# Mutating a minibinder against a bacterial helix-turn-helix domain protein

Our target is a bacterial helix-turn-helix domain protein, with this sequence: MPVIDVKATGNNIKNIIRSKGFKISDVQARCGFNTPQAIFKWMRGDAVPTIDNLIILADMFDTPIDKIIIVTRI

We start from this minibinder: MAASANANALSDDELDELMDLIDEVEKQGKGNAPAVAAVKEVLDADDEDEDEEGDEVWWSKLLSVYQELKRLLAA

Backbone model:
């Protein structure tokens, strides 16, 4: 059964942000968030971005959704 | 809006440092420290109050956690 590896996904998001030279506030502004709370939840592995957020992230990062989300089989 | 500037908001550099501090605490095996539990509480906080007052409280709590992590790692 395919499942999202929430911890790995969060770490991957963090790595993309840093490697592409983005700031947390850039992602916050692009997603329309008033605080960076959701972004820190993603990076800690406490939550997965919604589909709407993933579409925005994929555009911003120039990275397909399947390269942002880490999926494993159990 | 400019009128909604939050005095407790962390700067871009502070947010980036906070991300590193969280990782460093866990890397040093201090993941059971009360400061790490406080980080989780702030990030899991209910933000149903989406007005400026709710955001201000959240930023104040985040700032407190950020300062505590800095003290923990400077010790």

Every structure and binding outcome we discuss is computed, and none is measured.

1. It is through D12N/L15G/E26D that the binder is modified, and its predicted affinity falls. All three positions lie in its first helix. Originally, Asp12 forms a salt bridge with the target's Lys23 and a hydrogen bond to Ser25, Leu15 rests against Ile24, Pro36 and Phe40, and Glu26 only grazes Arg44. The mutant cannot be placed reliably on the target. Asparagine gives up the charge, and glycine removes a side chain and tends to weaken helices, so either could be responsible. We keep the starting design.

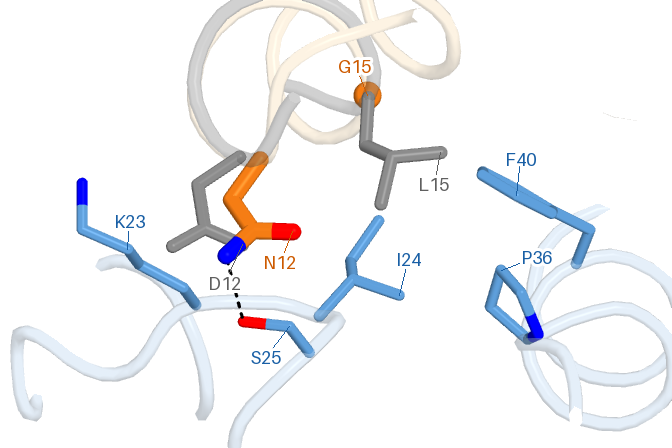
L15G and D12N near the target's Lys23, Ile24, Ser25, Pro36 and Phe40, with old side chains in gray, new ones in orange and target residues in blue. Dashes in these pictures mark polar contacts in a single prediction; the text counts only contacts that most of the models share.

2. Where D16R/L18M/E26L is made, the binder's computed affinity drops sharply. Again, no trustworthy bound structure emerges. The binder's Asp16 originally pairs with the target's Arg18, so an arginine here plausibly turns attraction into repulsion. But Leu18, which touches the target's Phe40, and Glu26 change too, so we cannot assign the blame.

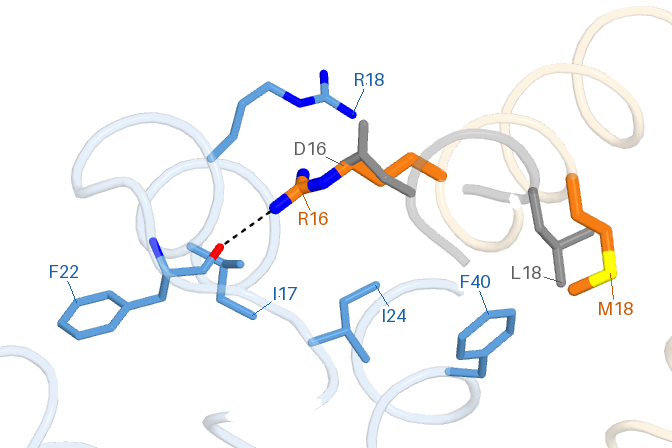
D16R and L18M with the target's Ile17, Arg18, Phe22, Ile24 and Phe40.

3. Introducing D49E is predicted to leave binding intact. This position is in the loop between the binder's second and third helices, and neither acid makes lasting contact with the target. The starting design remains the best design so far.

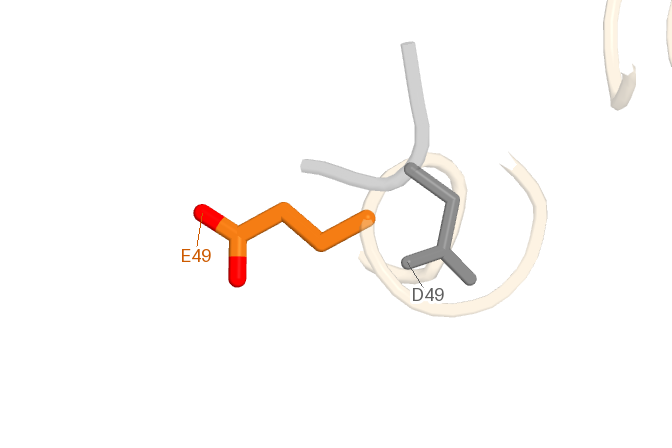
D49E, with no target residue near enough to draw.

4. For A9Q/D49E/L63K, the model expects binding to hold. Positions 9 and 49 are in binder loops and position 63 is in its third helix. None engages the target consistently, before or after, and we set this mutant aside.

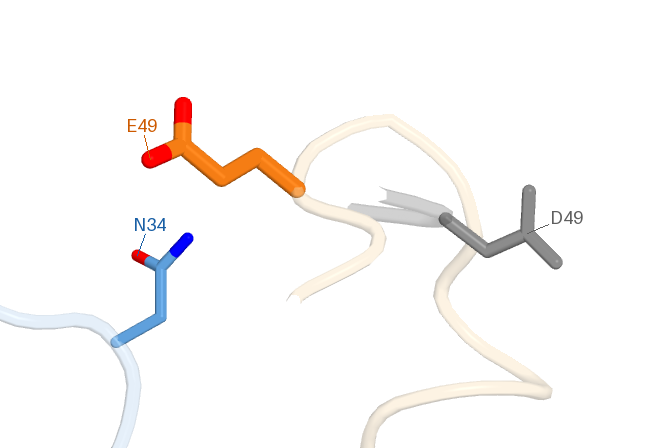
D49E and the target's Asn34, with the old binder superimposed on the new pose.

5. With D47L, the binder's predicted affinity holds steady. In the binder's loop, Asp47 only brushes the target's Gln37, whereas leucine settles against both Thr35 and Gln37. Meanwhile the binder's Met19 loses its packing with the target's Lys14, Arg18 and Ile24. Perhaps gain and loss cancel. We stay with the starting design.

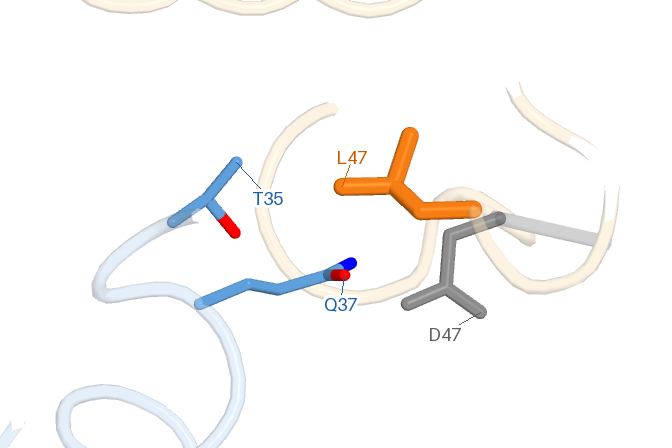
D47L beside the target's Thr35 and Gln37.

6. Where L18F/A45E is made, computed affinity is preserved. Phenylalanine meets the target's Phe40, as leucine does, and binder loop residue 45 keeps its backbone hydrogen bond to Gln37. Elsewhere, the binder's Asp55 picks up the target's Asn34 while its Leu15 lets go of Pro36. The pair is not kept.

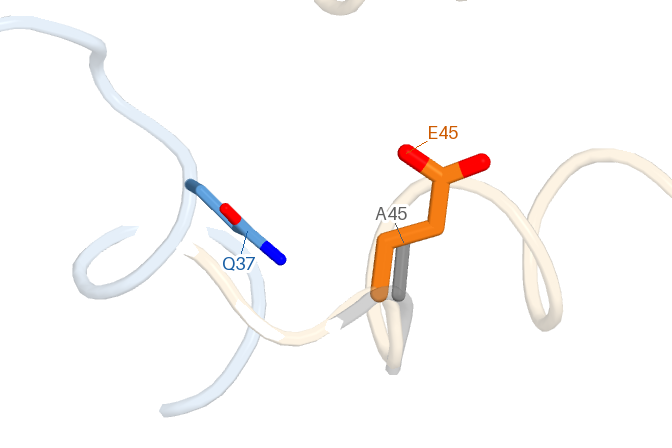
A45E beside the target's Gln37.

7. Introducing L15Q/D49E/D55I is predicted to raise binding. In the binder's third helix, Ile55 lies against the target's Asn34 and Thr35, where aspartate reaches only Thr35. A nonpolar side chain may suit this spot because covering a charge is costly. Glu49 gains a backbone hydrogen bond with Asn34, while Gln15 retains Phe40 but loses Ile24 and Pro36.

The rest of the interface adjusts. The binder's Asp13 and Asp16 now form salt bridges with the target's Lys23, and its Trp58 reaches Phe40. Asp16 gives up its salt bridge to Arg18, and Met19 leaves Lys14 and Arg18. D49E alone is neutral in the starting design, but we cannot separate the contributions here. All three mutations enter the best design so far.

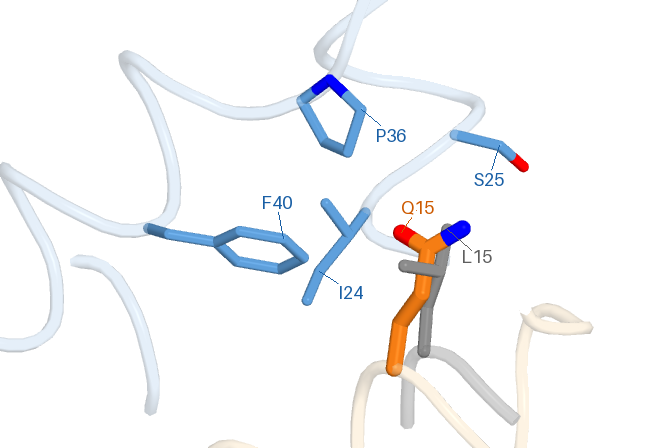
L15Q with the target's Ile24, Ser25, Pro36 and Phe40.

8. For V36M, the model expects binding to rise. Neither side chain, in the binder's second helix, has a steady contact with the target, and the hydrogen bond between the binder's Glu49 and the target's Asn34 disappears. The contacts do not explain this gain. We carry Met36 forward.

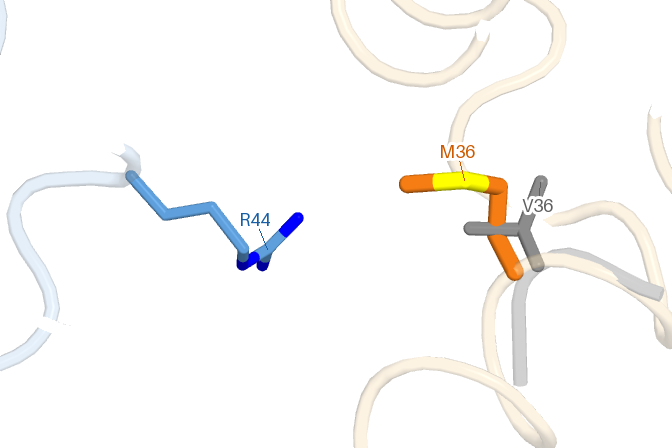
V36M and the target's Arg44.

9. The binder is modified through A45E, and its predicted affinity holds steady. The hydrogen bond to the target's Gln37 persists, as we might expect for a bond involving the backbone. We keep alanine.

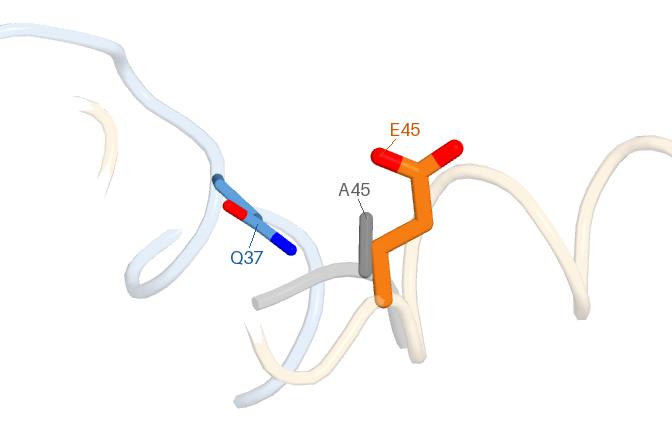
A45E and the target's Gln37.

10. Where D47L is made in the best design so far, computed affinity climbs. As in mutant 5, leucine turns a glancing contact into packing against the target's Thr35 and Gln37, probably covering the carbon-rich parts of those side chains. The binder's Gln15 also reaches Pro36, and its Asp44 no longer sits close to the target's like-charged Asp46, although Ile55 loses Asn34.

Why the difference? This time Met19 gives up nothing, its contacts with Lys14 and Arg18 having already gone, so the new packing may come at less cost. We keep Leu47.

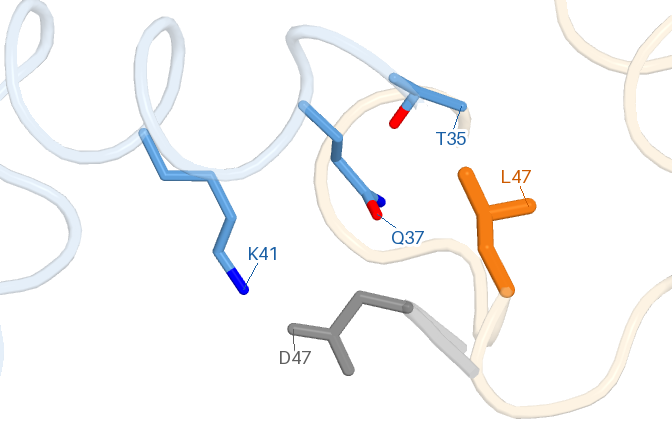
D47L with the target's Thr35, Gln37 and Lys41.

11. Introducing G54A should, by the model, leave binding intact. This position in the binder's third helix has no regular partner on the target either way. The binder's Glu49 regains hydrogen bonding to Asn34, but its Gln15 loses Pro36 and its Asp44 again approaches the target's Asp46. Glycine stays.

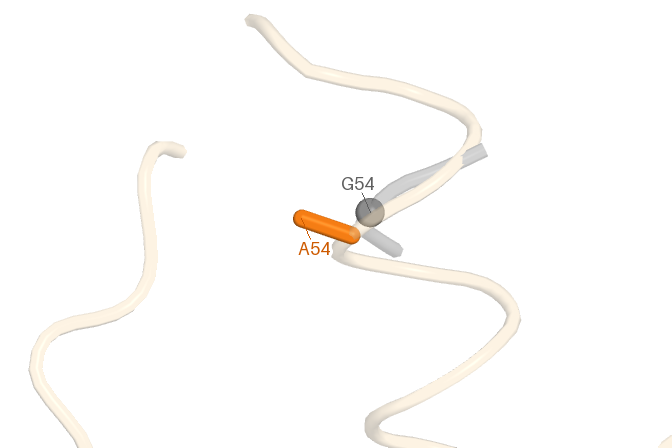
G54A, with no target residue within drawing range.

12. For R71A, the model expects binding to hold. Neither residue, late in the binder's third helix, engages the target, which likely explains why the charge is dispensable. We do not adopt the mutation.

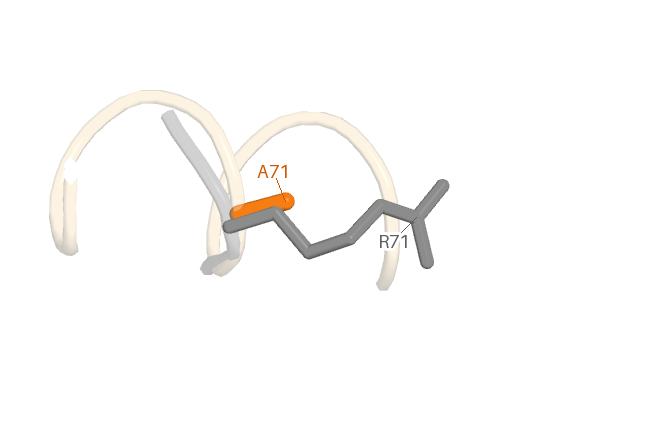
R71A, with no target residue close enough to show.

13. With A45T, the binder's predicted affinity is about the same. Threonine, like alanine and glutamate, preserves the backbone hydrogen bond to the target's Gln37. The side chain seems to matter little here, and we leave it unchanged.

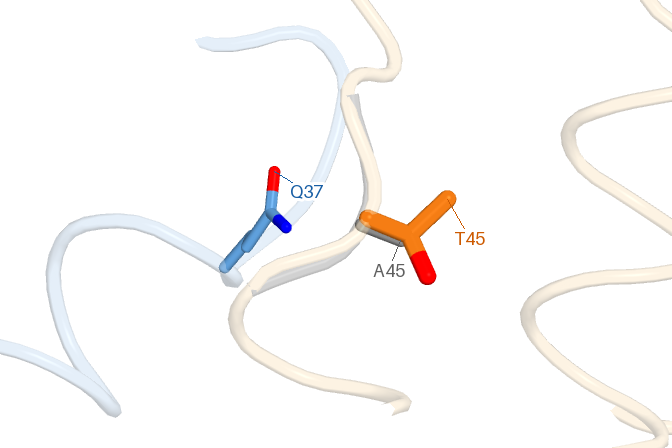
A45T next to the target's Gln37.

14. Where K27A is made, computed affinity is preserved. Neither lysine nor alanine at this first-helix position holds on to the target. The binder's Asp44 moves near the target's Asp46, with no evident penalty. We retain lysine.

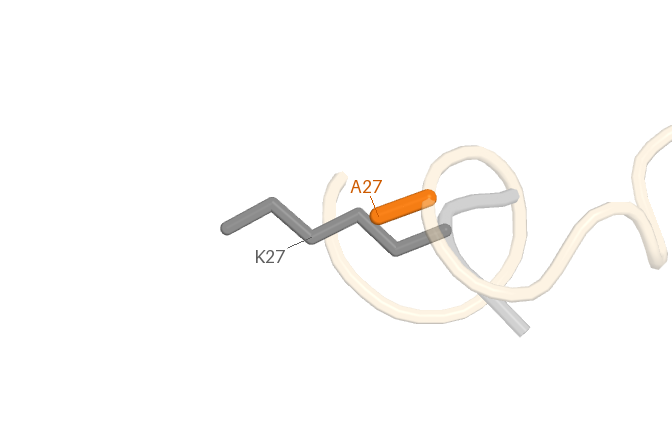
K27A, with no target residue near enough to appear.

15. Introducing E50D is expected to leave binding intact. This binder loop residue makes no sustained contact in either form. Its neighbour Glu49 hydrogen-bonds to the target's Asn34, while the binder's Asp44 nears the target's Asp46. The best design so far stands.

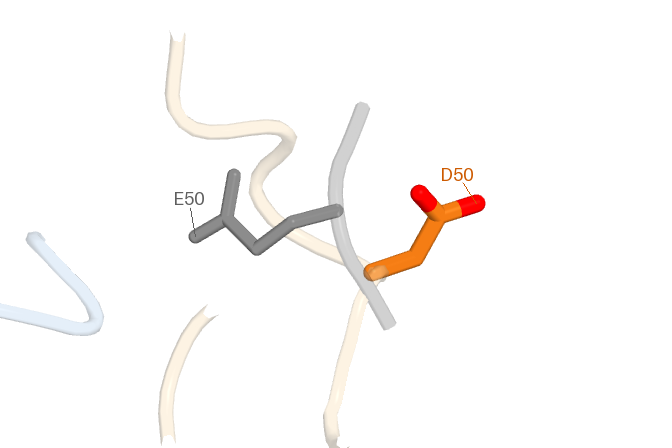
E50D, with the old binder superimposed on the new pose and no target residue close enough to draw.

16. For L18F/A45E, the model expects binding to rise. The partners are unchanged: binder residue 18 touches the target's Phe40, and residue 45 keeps its backbone bond to Gln37. Since mutations at 45 alone are neutral, we might suspect a better fit between aromatic rings, but L18F is never tested alone. The same pair is neutral in mutant 6, so any benefit seems to depend on the intervening mutations. We keep both.

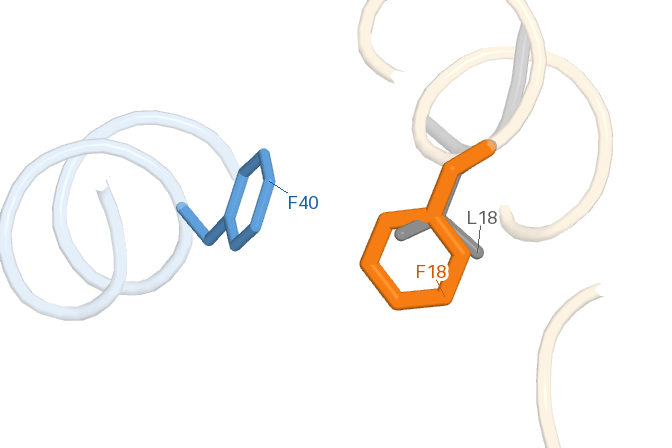
L18F against the target's Phe40.

That gives us the best design overall, carrying L15Q/L18F/V36M/A45E/D47L/D49E/D55I: MAASANANALSDDEQDEFMDLIDEVEKQGKGNAPAMAAVKEVLDEDLEEEDEEGIEVWWSKLLSVYQELKRLLAA

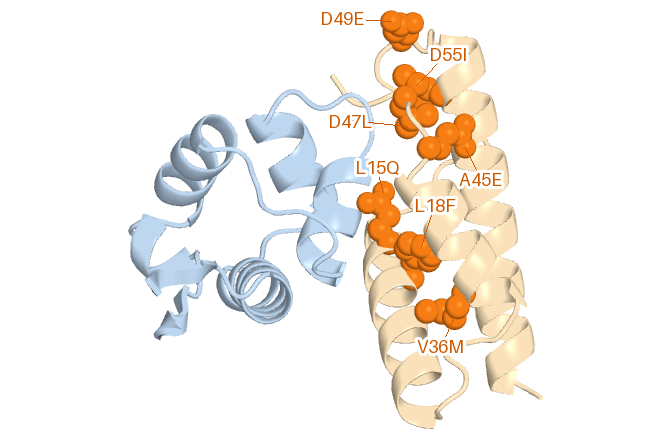
The final complex, with the target in pale blue, the binder in pale orange and side chains that differ from the start as orange spheres.

This design is predicted to bind far better than the starting one, and its interface is modelled with confidence. So what does this target want?

First, the predictions favor surrounding the target's Phe40 with mostly nonpolar and aromatic side chains. The binder supplies Phe18, Met19, Leu43, Trp58 and Leu62, with Gln15 showing that a polar residue can fit too. Second, they favor nonpolar cover over the target's Thr35, Pro36 and Gln37, provided by Leu47, Ile55, Trp58 and Trp59. Binder residues 42, 43 and 45 add backbone hydrogen bonds to Gln37, and position 45 tolerates varied side chains. The binder's Val39 and Leu43 rest against the target's Arg44.

Third, the favored designs keep an acidic first helix. The binder's Asp13 and Asp16 pair with the target's Lys23, Asp20 with Arg18 and Asp23 with Lys14, while Asp12 hydrogen-bonds to Ser25.

The predictions argue against removing or reversing those charges, or putting glycine at 15, though that evidence comes only from combined mutations. They offer little reward for changing positions away from the target, with Met36 an unexplained exception. And they favor retesting neutral mutations at the interface, because D47L and L18F/A45E improve computed binding only after other parts of the binder change.